The target is a ketosteroid isomerase-like protein.

Target sequence: MSSVTLTRYYAAVDAGDLDGAMALLAPDVRSAILLPGRAVRGEDRQALRDYLTGRGDVVRRHVPLRQTTDGDLEFVYGKVVEDEGTTTGYFLASVRIDEAGLIAAYQVAFDTELSLLPDA

Starting nanobody sequence: QVQLVESGGGLVQPGGSLRLSCAASGFTFDEYVMNWVRQPPGKGLEWVSGISSNSKLITYADSVEGRFTIIRDNDKKMVYLQMTSLKTEDTAVYYCARYKDMFQDHKLKHEGQGTQVTVSS

Predicted complex (target, then binder):
Amino acid sequence: MSSVTLTRYYAAVDAGDLDGAMALLAPDVRSAILLPGRAVRGEDRQALRDYLTGRGDVVRRHVPLRQTTDGDLEFVYGKVVEDEGTTTGYFLASVRIDEAGLIAAYQVAFDTELSLLPDA
Amino acid sequence: QVQLVESGGGLVQPGGSLRLSCAASGFTFDEYVMNWVRQPPGKGLEWVSGISSNSKLITYADSVEGRFTIIRDNDKKMVYLQMTSLKTEDTAVYYCARYKDMFQDHKLKHEGQGTQVTVSS
Repeated sequence: MSSVTLTRYYAAVDAGDLDGAMALLAPDVRSAILLPGRAVRGEDRQALRDYLTGRGDVVRRHVPLRQTTDGDLEFVYGKVVEDEGTTTGYFLASVRIDEAGLIAAYQVAFDTELSLLPDA
Repeated sequence: QVQLVESGGGLVQPGGSLRLSCAASGFTFDEYVMNWVRQPPGKGLEWVSGISSNSKLITYADSVEGRFTIIRDNDKKMVYLQMTSLKTEDTAVYYCARYKDMFQDHKLKHEGQGTQVTVSS
């Protein structure tokens, strides 16, 4: 209970441990990924694997800045840093954790310009 | 020989609906991500929507999210675009396109002749 599941998911994704990331997802996880110019929606964890592998060969780190939990929901506000250390945007991610401790629903909204935090 | 044949376009009033179809042949259809792209009058290609080979990952341009639905039928080798709440800005020639990966919209292309959608009063 000391760390949120969503930050462990991002750590696995960023390390290239896709099997470890998939192990944190319910098999039928539903997802909505809201990006500048498009929305991406998935109906299972294979869809999230396909999303992650379909984004090309960019090295990404999800850097958590604020996080909280409320019941079975976890929230992470953070930034994405790519390749040579460039911040490419800011995100709010929300997940619902099921009774097995797995992510059953995943939402993220990403903006390339606005940071909610001063100097962040 | 690869063929993508689009149909179902027409003239509709704003708020109207159309269903576009794309018949595919000459390739292993269920190995490709299928997309709709469009070319508005006097402009370049604009990506509209994409659907993964198993239909489990679907993506839409913000301008059409909530109004358009992409569907594929791998048995019939068909892709559809159900369009509702059409706006004059949706006027374009619509093409289906095949890609190997989900996010190839910066390399927009088409292989068929397209189908014209005109939204006008």

All structures and binding effects described here are computed, and none has been tested by experiment.

The first mutant changes the binder's phenylalanine 103 to tryptophan (numbering runs sequentially along each chain). Phe103 rests against the target's strand residues Arg38 and Val40 and helix residues Tyr51, Gly54 and Arg55. What happens to predicted binding is that it drops sharply. No reliable bound arrangement emerges, so Trp103 cannot be assigned contacts. Its double ring may be too large for the space between strand and helix.

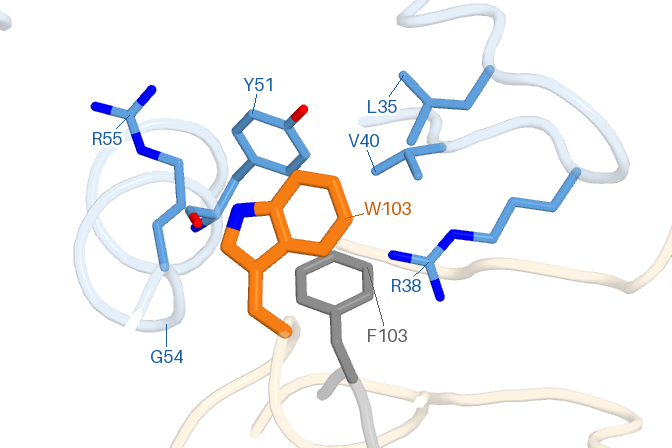
Phenylalanine 103 to tryptophan, with the old side chain in gray, the new one in orange, and target residues Leu35, Arg38, Val40, Tyr51, Gly54 and Arg55 in blue. Throughout, dashed lines are the polar contacts of just the one model drawn; only those that persist from model to model count as bonds in the text.

Again from the starting design, the next mutant changes phenylalanine 103 to isoleucine, replacing the ring that lies against target Val40, Tyr51 and their neighbors. Modeled binding under this replacement is severely impaired, and the binder's placement becomes uncertain. Hydrophobicity alone seems insufficient here, perhaps because a short, branched side chain cannot cover the same surface as a flat ring.

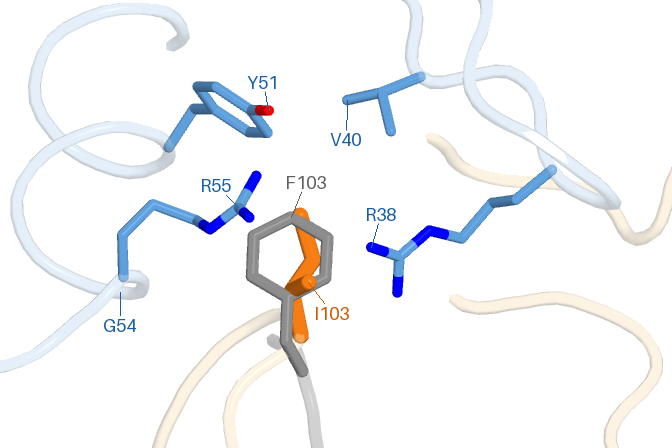
Phenylalanine 103 to isoleucine, with target Arg38, Val40, Tyr51, Gly54 and Arg55.

Nearby in the binder, aspartate 101 to asparagine alters a residue with no lasting target contact. The predicted consequence is that binding improves, and this mutant becomes the running best. Asn101 has no lasting contact either, so the contacts do not explain the gain. Removing a negative charge might help the loop that carries Phe103 settle, but that is conjecture.

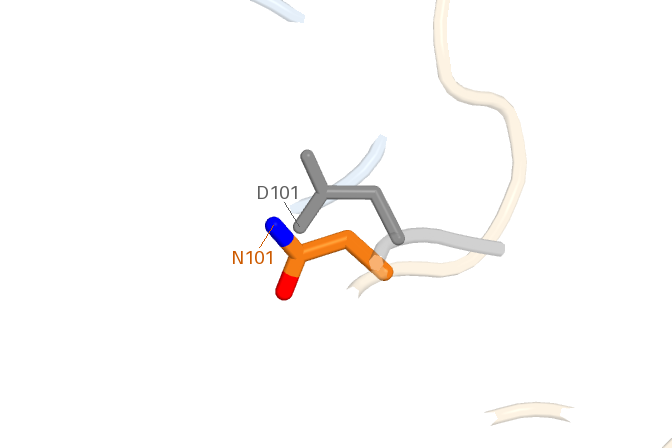
Aspartate 101 to asparagine, with no target residue close enough to draw.

With Asn101 carried forward, the next replacement is isoleucine 58 to glutamine. Ile58 forms a backbone-to-backbone hydrogen bond with target Arg41. If glutamine is introduced, binding is expected to weaken. Gln58 keeps that bond and adds a hydrogen bond to target Glu43. An extra hydrogen bond need not be a net gain, since both partners must give up water to form it. Isoleucine's nonpolar bulk and preference for an extended backbone may be worth more.

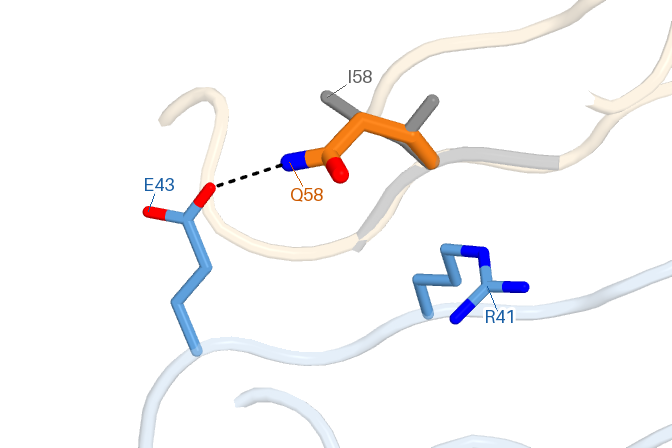
Isoleucine 58 to glutamine, with target Arg41 and Glu43.

Another mutant combines isoleucine 58 to lysine with aspartate 105 to proline. In the running best, Ile58 pairs with the backbone of target Arg41, while Asp105 has no consistent partner. What happens in the prediction is that binding goes down. Lys58 retains the backbone bond, and Pro105 only grazes target Arg38. A positive charge near Arg41 could be unfavorable, or proline could distort its loop, but the two effects cannot be separated.

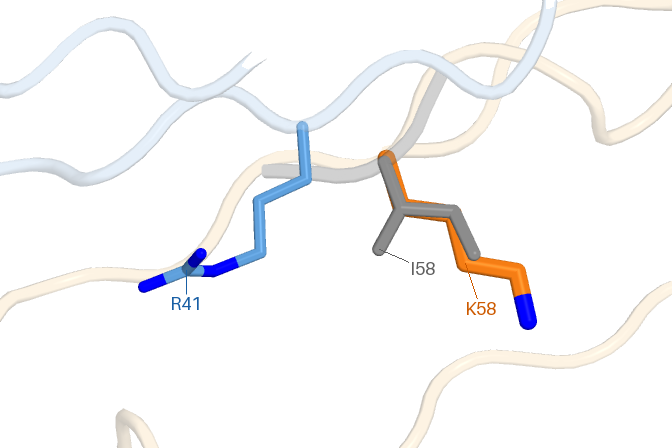
Isoleucine 58 to lysine, with target Arg41.

Lysine 56 to asparagine changes a binder residue that lies against target Glu43 and Asp44, making both a backbone hydrogen bond and a salt bridge with Glu43. Predicted binding under this replacement is greatly impaired. Asn56 loses those interactions and touches target Ala47 instead. A long, positive side chain probably suits this acidic loop in a way that a short, neutral amide cannot.

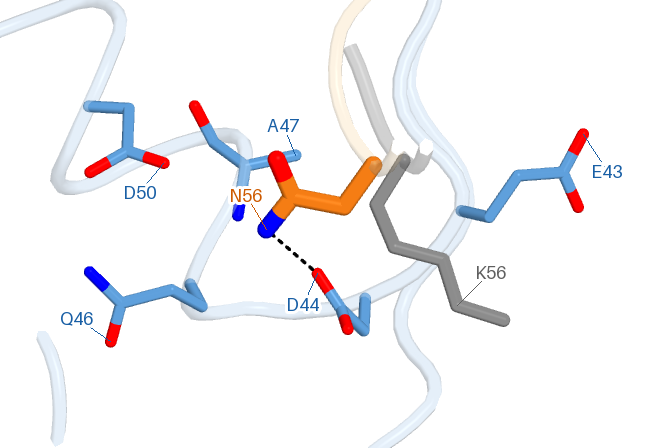
Lysine 56 to asparagine, with target Glu43, Asp44, Gln46, Ala47 and Asp50.

Next comes leucine 57 to valine. The binder's Leu57 nestles among Val40 on the target's strand and Ala47, Asp50 and Tyr51 on its helix. The computed consequence is that binding becomes much worse, with no dependable model of the complex. Valine is shorter and branches next to the backbone, so it plausibly fails to fill the space that leucine occupies.

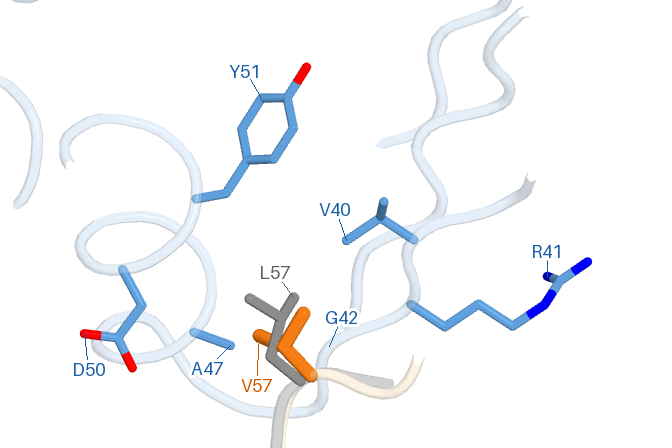
Leucine 57 to valine, with target Val40, Arg41, Gly42, Ala47, Asp50 and Tyr51.

The following mutant pairs leucine 57 to isoleucine with threonine 59 to isoleucine. Both original residues touch target Val40, and Leu57 also reaches the helix. If these replacements are introduced together, binding is expected to weaken greatly. The bound arrangement is too uncertain to yield contacts. Isoleucine branches early, as valine does, and may fit poorly at position 57, although the replacement at 59 could also be responsible.

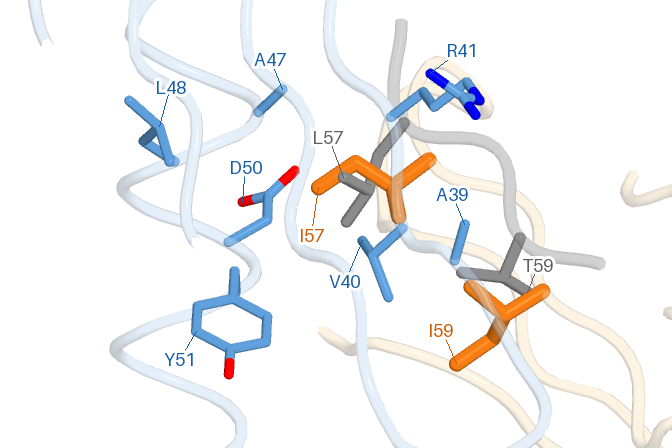
Leucine 57 to isoleucine and threonine 59 to isoleucine, with target residues including Ala39, Val40, Ala47 and Tyr51.

Isoleucine 58 to glutamate is then combined with methionine 102 to threonine. Ile58 bonds to the backbone of target Arg41, and Met102 only brushes target Gly54. What happens to modeled binding is that it falls steeply, and the binder finds no convincing position on the target. Glutamate might be repelled by target Glu43, or threonine might disturb the neighboring binder residue Phe103. Neither replacement can be blamed individually.

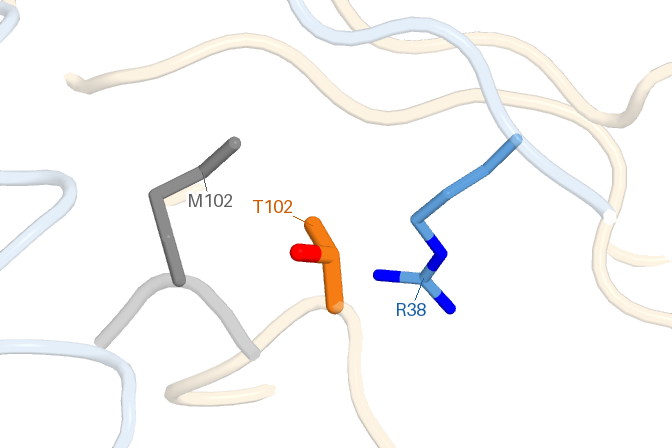
Methionine 102 to threonine, overlaid on the earlier design's pose, with target Arg38.

Lysine 56 to asparagine now appears alongside threonine 59 to tyrosine. Lys56 engages target Glu43 and Asp44, while Thr59 sits against target Val40. Predicted binding under this pair is severely impaired, and no trustworthy complex emerges. Asn56 already causes a large predicted loss alone, so we learn little about Tyr59 except that it does not rescue the design.

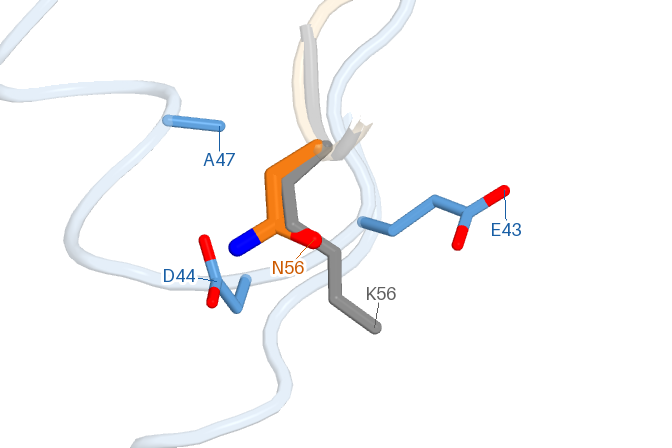
Lysine 56 to asparagine, overlaid on the earlier design's pose, with target Glu43, Asp44 and Ala47.

The next replacement is phenylalanine 103 to glutamine. In the running best, the ring contacts target Arg38, Val40, Tyr51 and Gly54. The consequence for predicted binding is a large loss, and the new side chain cannot be placed with confidence. A flexible, polar amide is probably a poor substitute for a rigid, nonpolar face against Val40 and Tyr51.

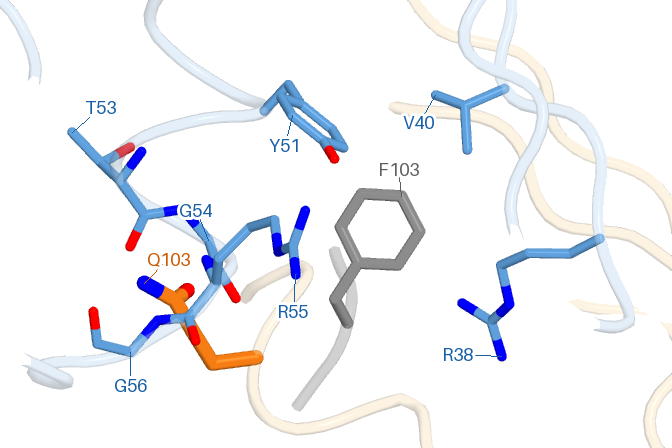
Phenylalanine 103 to glutamine, overlaid on the earlier design's pose, with target residues including Arg38, Val40, Tyr51 and Gly54.

Leucine 57 to tryptophan enlarges the binder side chain that sits among target Val40, Ala47, Asp50 and Tyr51. If tryptophan is introduced here, binding is predicted to become far weaker. The model gives no settled interface to inspect. Since the smaller valine also fares badly, the site seems to have a narrow size tolerance, which tryptophan probably exceeds.

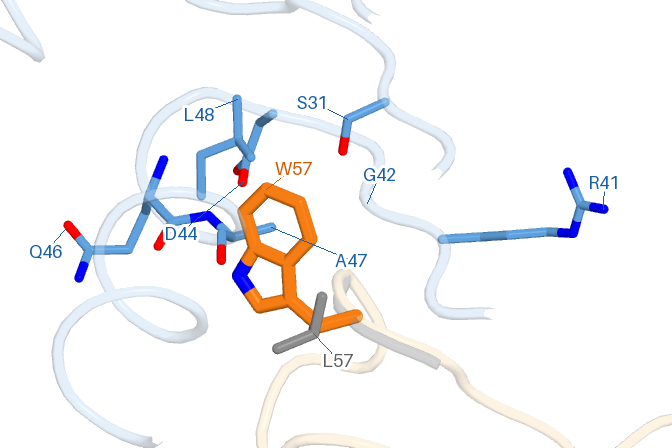
Leucine 57 to tryptophan, overlaid on the earlier design's pose, with target residues including Arg41, Gly42, Asp44, Ala47 and Leu48.

Phenylalanine 103 to tyrosine adds a hydroxyl to the ring that meets target Arg38, Val40, Tyr51 and Gly54. What happens to computed binding is that it drops sharply, leaving the bound geometry unresolved. The hydroxyl may crowd the helix or become buried without a hydrogen-bonding partner. Even a chemically conservative replacement can be costly where the fit is close.

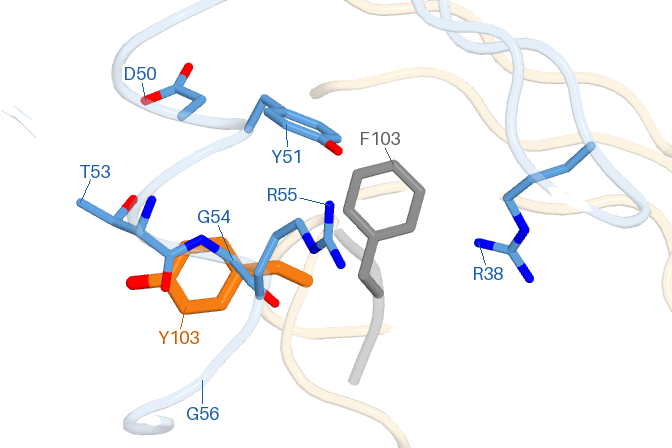
Phenylalanine 103 to tyrosine, overlaid on the earlier design's pose, with target residues including Arg38, Tyr51, Gly54 and Arg55.

A related mutant combines methionine 102 to valine with phenylalanine 103 to tyrosine. Met102 makes only glancing contact with target Gly54, whereas Phe103 spans strand and helix. Modeled binding under these replacements is greatly impaired, again without a credible bound arrangement. Tyr103 alone is enough to produce such a loss, and Val102 evidently does not compensate.

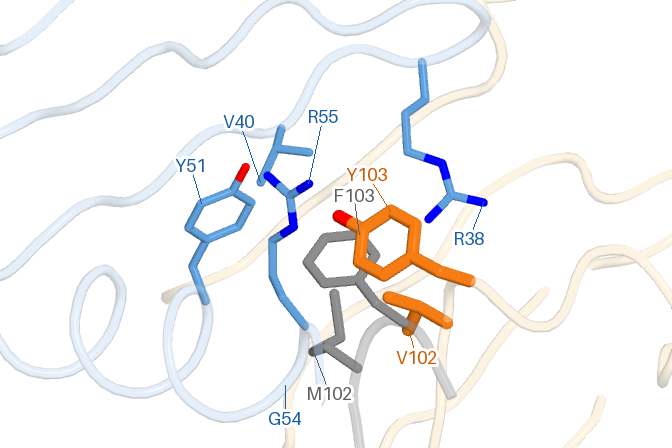
Methionine 102 to valine and phenylalanine 103 to tyrosine, overlaid on the earlier design's pose, with target Arg38, Val40, Tyr51, Gly54 and Arg55.

Leucine 57 to methionine puts an unbranched side chain of similar size where leucine touches target Val40, Ala47, Asp50 and Tyr51. The predicted consequence is much weaker binding, and no contacts can be assigned reliably. Taken with the other replacements at 57, this suggests that the site needs leucine's forked shape as well as its volume and hydrophobicity.

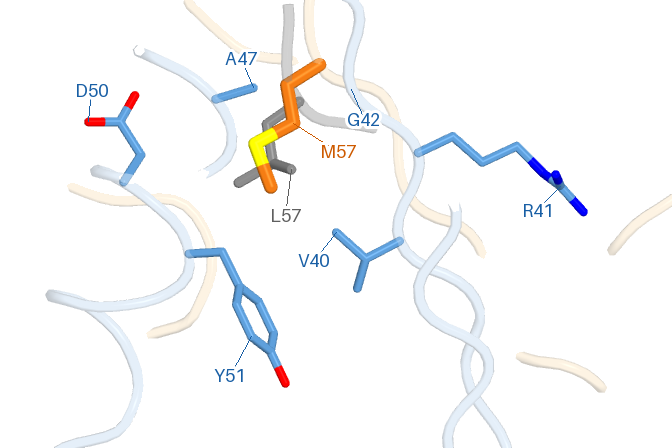
Leucine 57 to methionine, with target Val40, Arg41, Gly42, Ala47, Asp50 and Tyr51.

Serine 53 to threonine and serine 55 to glycine are made together, at binder positions with no persistent target contact. If both are introduced, binding is expected to improve, and they join Asn101 in the running best. Neither new residue gains a steady contact, so the interface offers no direct explanation. Glycine might ease the turn leading into Lys56 and Leu57, but the credit belongs to the pair.

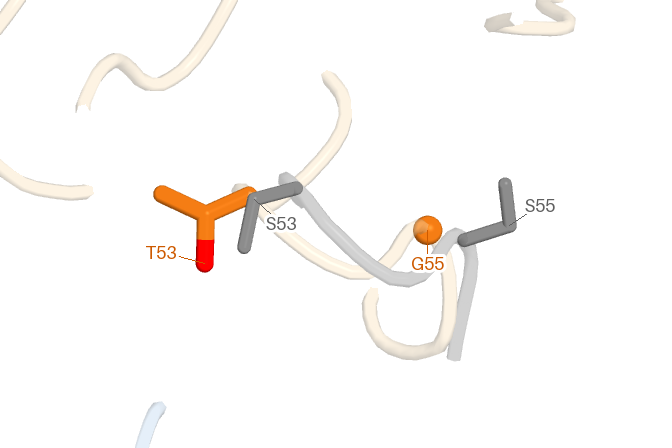
Serine 53 to threonine and serine 55 to glycine, with no target residue close enough to draw.

On that background, isoleucine 58 to tyrosine changes the residue whose backbone pairs with target Arg41. What happens to predicted binding is that it rises greatly, making this mutant the running best. Tyr58 preserves the backbone bond, lies against target Arg41 and Glu43, and hydrogen-bonds to Glu43. Glutamine also bonds to Glu43 yet fares worse than isoleucine, so the likelier advantage is the ring's broad packing surface, on a residue that, like isoleucine, suits an extended strand.

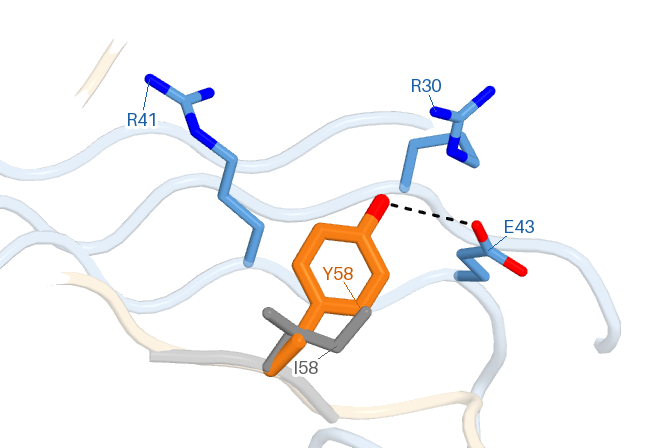
Isoleucine 58 to tyrosine, with target Arg30, Arg41 and Glu43.

The best design overall carries serine 53 to threonine, serine 55 to glycine, isoleucine 58 to tyrosine and aspartate 101 to asparagine. It is predicted to bind far better than the starting design, and its interface is modeled with confidence.

Final sequence: QVQLVESGGGLVQPGGSLRLSCAASGFTFDEYVMNWVRQPPGKGLEWVSGISTNGKLYTYADSVEGRFTIIRDNDKKMVYLQMTSLKTEDTAVYYCARYKNMFQDHKLKHEGQGTQVTVSS

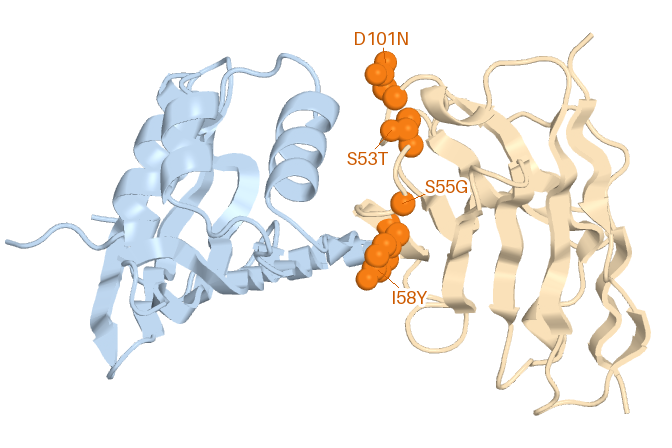
The whole final complex, with the target in pale blue, the binder in pale orange, and side chains that differ from the start as orange spheres.

Against this target, the predictions favor a binder that pairs its backbone with the target's strand and flanking loops. Binder Lys56, Tyr58, Tyr60 and Asp62 make backbone hydrogen bonds to target Glu43, Arg41, Ala39 and Gly37, respectively. Beside this pairing, binder Leu57 and Phe103 supply closely fitted nonpolar side chains between strand and helix, both touching target Val40 and Tyr51. Position 58 does best with tyrosine, whose ring can lie along target Arg41 and Glu43.

Around that core, the favored design matches charges, with binder Lys56 meeting target Glu43, binder Glu65 meeting target Arg41, and binder Asp105 meeting target Arg38. Binder Trp47 and Thr59 add packing against target Arg38 and Val40. Of these surrounding residues, only Lys56 is tested alone. Away from the contacts, the predictions prefer Asn101 and the pairing of Thr53 with Gly55, for reasons that remain uncertain.

The predictions argue against changing the size, shape or polarity of Leu57 or Phe103, even modestly, and against trading the long, positive Lys56 for a short, neutral residue. They also disfavor flexible polar side chains at 58, most clearly glutamine, since lysine and glutamate appear there only alongside other replacements.